Student: The target is a ribosomal subunit interface protein from Flavobacteriia: MNIQIQAVNFNADKKLVKLIEDKIQSLTRYYDRIVGAEVYLKVQKTSEKNNKSVDLKISIPGKDPVVKKTSNTFEDALLQAISAMKNNLKRLKEKQRE

The starting nanobody, numbered sequentially, is: DVQLQESGGGLVQAGGSLRLSCAASGSIDDLLAMGWWRQAPGKEREFVARIITPDNPELADSVKGRFTISIDSAENTLALQMNRLKPEDTAVYYCFAFDDGKYWGQGTQVTVSS

The two are predicted to dock like this:
Amino acid sequence: MNIQIQAVNFNADKKLVKLIEDKIQSLTRYYDRIVGAEVYLKVQKTSEKNNKSVDLKISIPGKDPVVKKTSNTFEDALLQAISAMKNNLKRLKEKQRE
Amino acid sequence: DVQLQESGGGLVQAGGSLRLSCAASGSIDDLLAMGWWRQAPGKEREFVARIITPDNPELADSVKGRFTISIDSAENTLALQMNRLKPEDTAVYYCFAFDDGKYWGQGTQVTVSS
Repeated sequence: MNIQIQAVNFNADKKLVKLIEDKIQSLTRYYDRIVGAEVYLKVQKTSEKNNKSVDLKISIPGKDPVVKKTSNTFEDALLQAISAMKNNLKRLKEKQRE
Repeated sequence: DVQLQESGGGLVQAGGSLRLSCAASGSIDDLLAMGWWRQAPGKEREFVARIITPDNPELADSVKGRFTISIDSAENTLALQMNRLKPEDTAVYYCFAFDDGKYWGQGTQVTVSS
């Protein structure tokens, strides 16, 4: 699958990029027709705390579900975003079988 | 719902080693993160170690170089190898998992005597 990661106005460290790729790849366990993913990493300027934002868009046939999570670290925001997307994909898979 | 069961705690002299294990009720591969937290008497629960992926473990500064966290997918367990134990490592150690929420084990007592 095609994964695009953009860090808005900063350089994402390689360990974070690999972590994002690994967790997005794990989503195929819950929906096998994922075409691609887009990730936007942002640091909100309003605070030094709870200002790391992850926007995650997953492309599947016919739909592009999106989640956005913010936390004190990108790793925690990513975990929350992946958790939410996992649930979205499981629900979408169940609807396709009805 | 994830159920976690710790084992391997006990009494050990300072400088000794212990290995904690945590068994999960479902496949560990379905969990987004696993780790260990601990709580000493009269203190708040504190972070010890976490794995989000096996290649990138995270450890608290107070245990770096002494503790190692790992996942055994074949046994479906999370492990914490604790070396060069100190009296300040005395605590109840809790297995932790994250998926659709936070899940905790019942805890296992580790006591390090001088």

Tutor: All structures and binding effects here are computed, not measured.

Student: Does D30G/T53A improve binding? In CDR1, Asp30 salt-bridges the target's Arg29 and hydrogen-bonds to its Tyr30 and, through backbone, Lys86. In CDR2, Thr53 rests against the target's Asp22.

Tutor: No, predicted binding is far worse, with no reliable pose. Losing Asp30's charge may matter, but either change could be responsible.

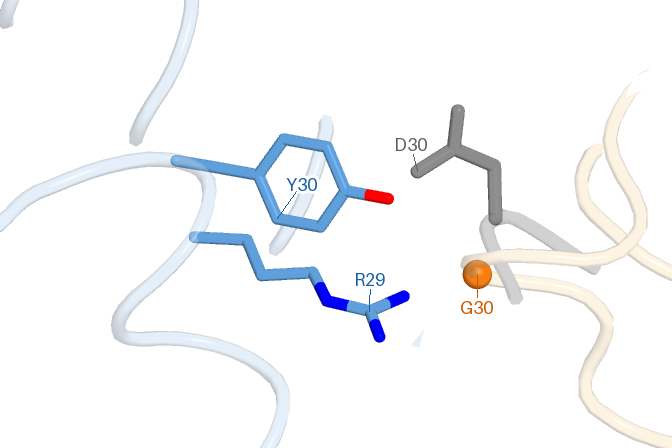
D30G beside the target's Arg29 and Tyr30, with old side chains gray, new ones orange and target residues blue. Dashes in these pictures mark polar contacts in a single prediction; the text goes by what most predictions agree on, which may be fewer bonds.

Student: What is expected of D30I/D99Y? Asp99, in CDR3, has a salt bridge to the target's Lys86 and a backbone hydrogen bond to its Ser83.

Tutor: Probably greatly diminished binding. No convincing complex emerges, perhaps because two positive target residues lose their acidic partners.

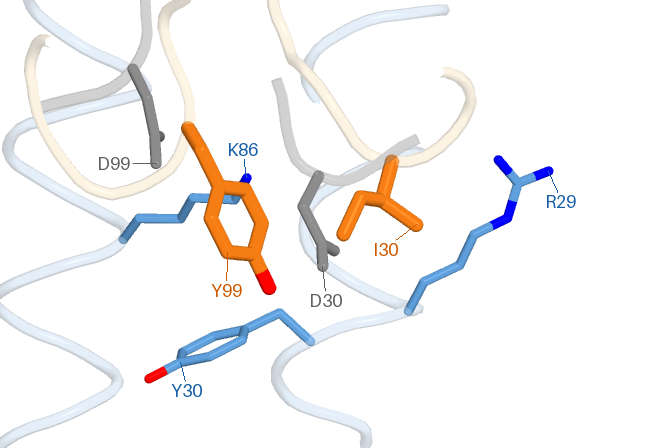
D30I/D99Y with the target's Arg29, Tyr30 and Lys86.

Student: Tell me whether S27D/D99V affects binding. Ser27, in CDR1, has no steady contact.

Tutor: It seems to: predicted binding weakens sharply, leaving the pose uncertain. An acid at 27 may be no substitute for the one facing the target's Lys86.

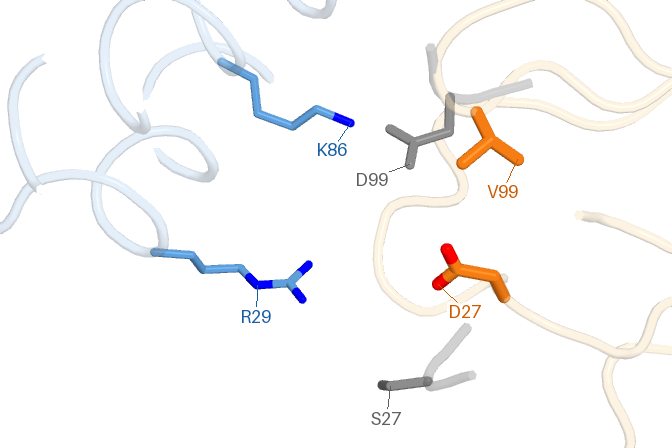
S27D/D99V with the target's Arg29 and Lys86.

Student: Is F98R worth it? Phe98, in CDR3, lies against the target's Leu79 and Ser83.

Tutor: Probably not; binding is predicted to fall steeply, with no dependable pose. A charged side chain likely suits that leucine surface poorly.

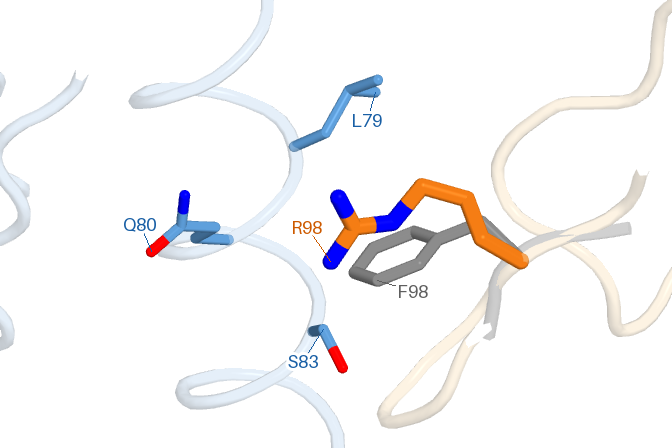
F98R with the target's Leu79, Gln80 and Ser83.

Student: Would D30L/L32Y be worth keeping? Leu32, in CDR1, touches the target's Ile82 and Ser83, with a backbone hydrogen bond to its Lys23.

Tutor: No, computed binding declines greatly and the placement is unclear. Tyrosine may crowd the site, but Asp30's charge goes too.

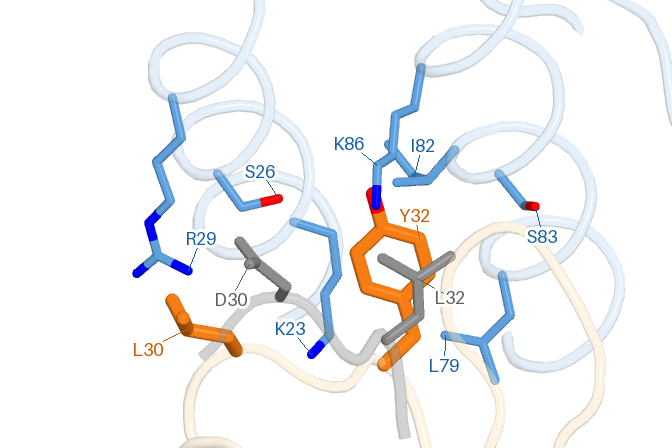
D30L/L32Y with target residues including Arg29, Ile82 and Ser83.

Student: What happens with L31T/F98A? Besides Phe98, it replaces CDR1's Leu31, which grazes the target's Lys23.

Tutor: Predicted binding decreases, without a trustworthy pose. Alanine probably leaves the target's Leu79 less covered, though Thr31 may contribute.

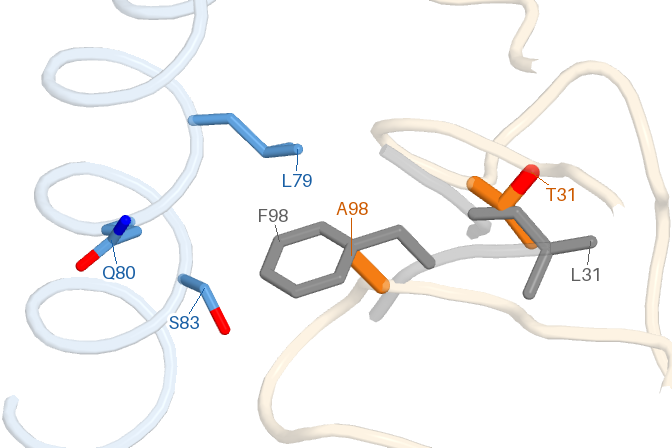
L31T/F98A with the target's Leu79, Gln80 and Ser83.

Student: Does L32E/A33P improve binding? Ala33, next to Leu32, contacts the target's Leu79.

Tutor: No, modelled binding is much worse, and no pose is convincing. Glutamate brings charge to a greasy patch, and proline may distort the loop.

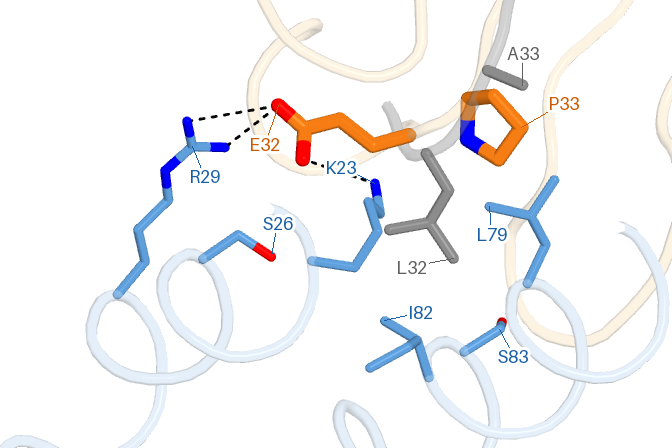
L32E/A33P with target residues including Leu79, Ile82 and Ser83.

Student: What is expected of A33I/N56V? Asn56, in CDR2, only brushes the target's Lys15.

Tutor: Probably much weaker binding, with the complex poorly defined. Isoleucine may not fit where alanine did, but Val56 could share the blame.

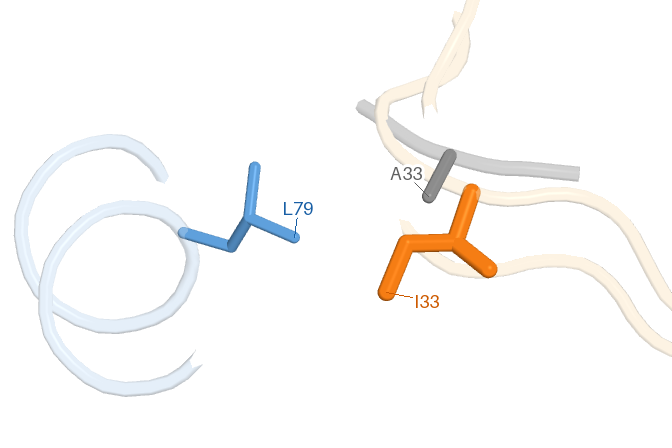
A33I with the target's Leu79.

Student: Tell me whether F98Y, at the ring touching the target's Leu79 and Ser83, affects binding.

Tutor: It doesn't appear to in the predictions. Tyrosine keeps both contacts and reaches the target's Gln80, suggesting either ring serves. The starting sequence remains the working design.

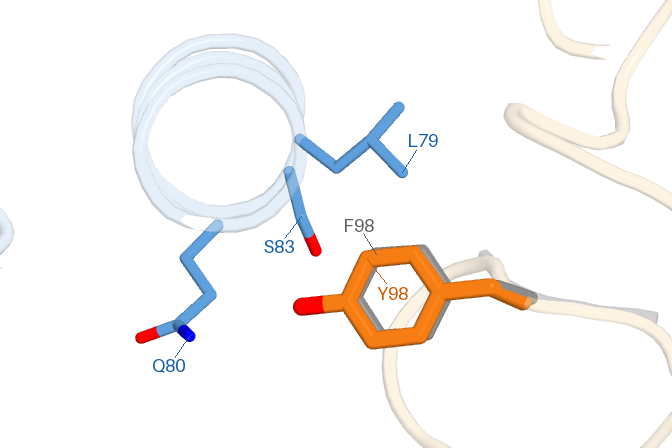
F98Y with the target's Leu79, Gln80 and Ser83.

Student: Is I52L worth it? Ile52, in CDR2, meets the target's Leu19, Lys23 and Leu79, with a backbone hydrogen bond to Lys23.

Tutor: Probably, yes. A large gain is predicted, and this becomes the working design. Leucine keeps that bond and packs against the target's Leu19 and Glu75. Its different branching may fit better, though the contacts hardly explain the gain's size.

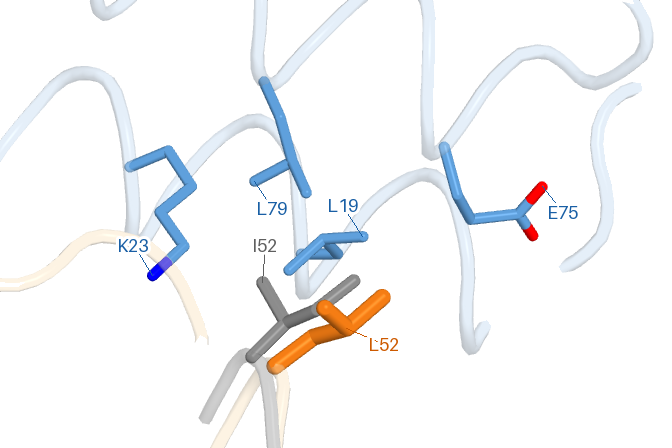
I52L with the target's Leu19, Lys23, Glu75 and Leu79.

Student: Would L31E/D55Q be worth keeping? Leu31 now has no steady contact, and CDR2's Asp55 sits near the target's like-charged Asp22.

Tutor: No, predicted binding declines sharply. Gln55 makes no lasting contact, and Glu31 skims the target's Lys23. Asp30 loses both hydrogen bonds and Leu32 a contact with the target's Leu79, so disturbing CDR1 may outweigh any relief of repulsion.

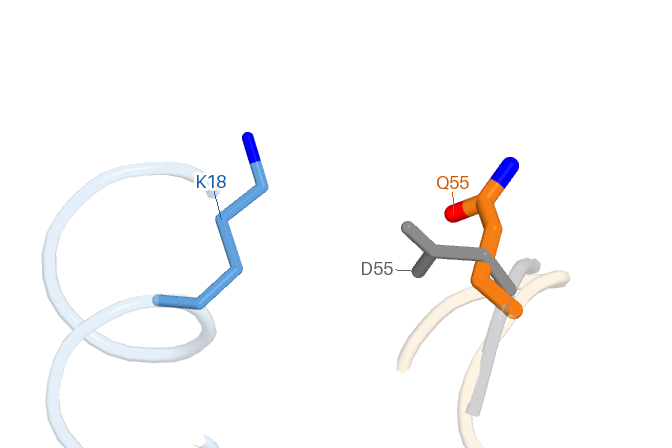
D55Q with the target's Lys18.

Student: What happens with L31I/L52G? Leu52 is the one against the target's Leu19 and Glu75.

Tutor: Predicted binding decreases greatly, with no credible pose. Glycine probably leaves a cavity, although Ile31 isn't tested alone.

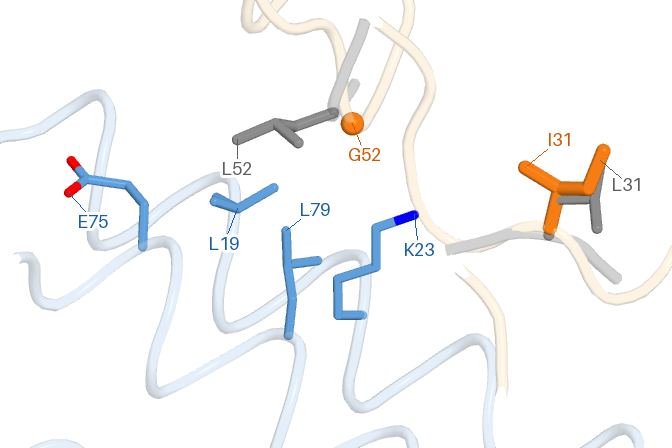
L31I/L52G with the target's Leu19, Lys23, Glu75 and Leu79.

Student: Does L31F/N56Y improve binding? Leu31 has no steady partner, and Asn56 just grazes the target's Lys15.

Tutor: Yes, greatly in the predictions, and both enter the working design. Tyr56 lies against the target's Lys15, Leu19 and Glu75 and hydrogen-bonds to Glu75, the likely source of the gain. Phe31 makes no steady contact. Asp30 loses its three interactions, while Asp29 gains a backbone hydrogen bond to the target's Arg29.

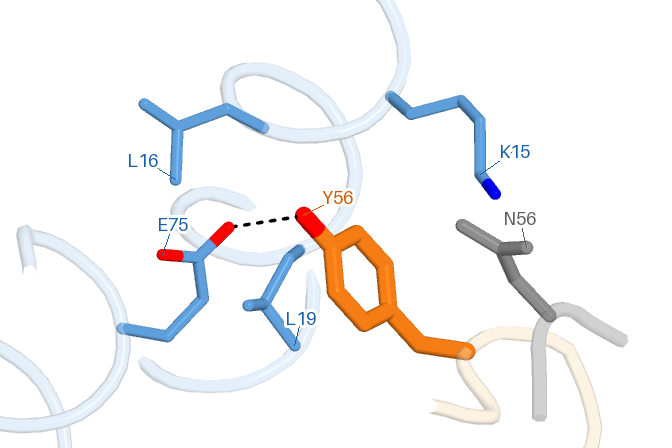
N56Y with the target's Lys15, Leu16, Leu19 and Glu75.

Student: What is expected of M34L/Y56N? It replaces that tyrosine and CDR1's Met34, which has no stable target contact.

Tutor: Probably greatly diminished binding. Leu34 stays out of contact, and Asn56 only brushes the target's Lys15. Asp30 regains its salt bridge, yet that doesn't compensate. This supports Tyr56's importance, though Leu34 could matter too.

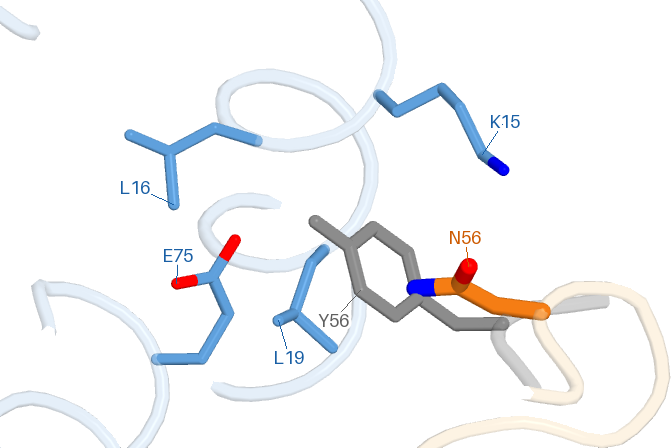
Y56N with the target's Lys15, Leu16, Leu19 and Glu75.

Student: Tell me whether F31L/P57I affects binding. Neither Phe31 nor CDR2's Pro57 steadily touches the target.

Tutor: It seems to: predicted binding improves, and both join the working design. Leu31 stays clear and Ile57 grazes the target's Lys15. Asp30 recovers all three interactions as Asp29 loses its bond, so the benefit may come indirectly from loop shape.

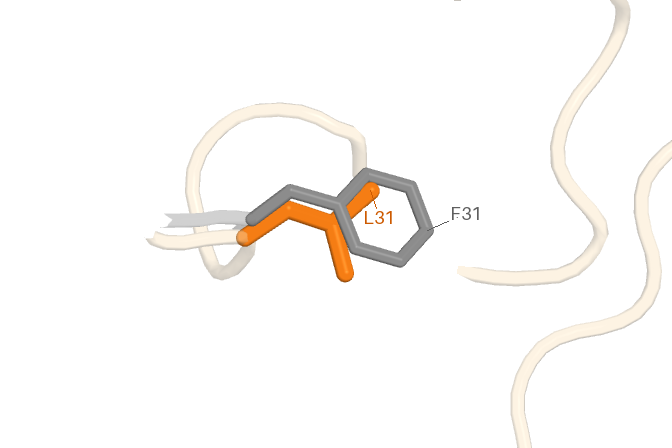
F31L, with no target residue close enough to draw.

Student: Is L52Y worth it? Leu52 now contacts the target's Leu19, Glu75 and Leu79, with the backbone bond to its Lys23.

Tutor: Probably not; binding is predicted to fall. Tyrosine keeps those contacts, but the binder's Arg50 loses its salt bridge to the target's Asp76. The bulkier ring may displace its neighbours.

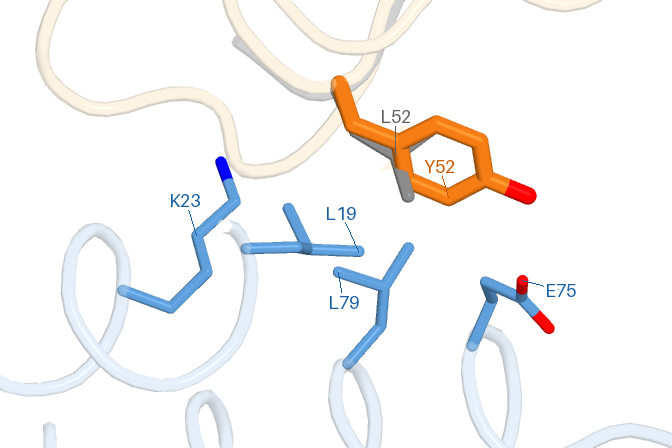
L52Y with the target's Leu19, Lys23, Glu75 and Leu79.

Student: Would L32A/F98L be worth keeping? Leu32 covers the target's Ile82 and Ser83, and Phe98 its Leu79, Gln80 and Ser83.

Tutor: No, computed binding declines. Ala32 retains only the backbone bond to the target's Lys23, and Leu98 touches only its Leu79. Both probably cover too little of the helix.

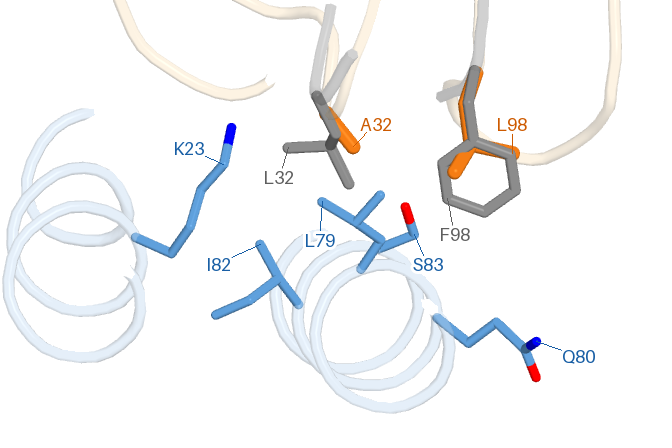
L32A/F98L with the target's Lys23, Leu79, Gln80, Ile82 and Ser83.

Student: Which design is best overall?

Tutor: The one carrying I52L/N56Y/P57I, with a confident modelled interface and far better predicted binding than the start: DVQLQESGGGLVQAGGSLRLSCAASGSIDDLLAMGWWRQAPGKEREFVARILTPDYIELADSVKGRFTISIDSAENTLALQMNRLKPEDTAVYYCFAFDDGKYWGQGTQVTVSS

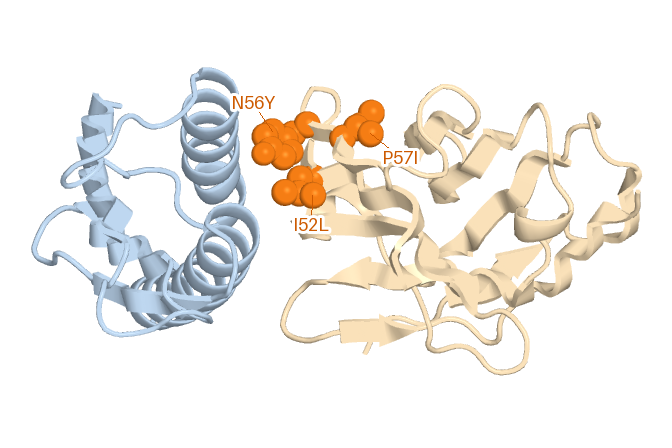
The final complex, target pale blue and binder pale orange, with side chains that differ from the start as orange spheres.

Student: What does this target want from a binder?

Tutor: The predictions favor close packing on its helices, flanked by salt bridges. That means leucine at binder position 52 against the target's Leu19 and Leu79, tyrosine at 56 reaching its Lys15 and Glu75, leucine at 32 on its Ile82, and phenylalanine or tyrosine at 98 over its Leu79 and Ser83. The binder's Asp30, Asp99 and Arg50 pair with the target's Arg29, Lys86 and Asp76, respectively, though none was changed alone.

The predictions disfavor arginine at 98 and tyrosine at 52. Less certainly, since the evidence comes from paired changes, they argue against shrinking 32, 52, 56 or 98, putting charge or more bulk at 32, replacing Ala33, or removing the acids at 30 and 99.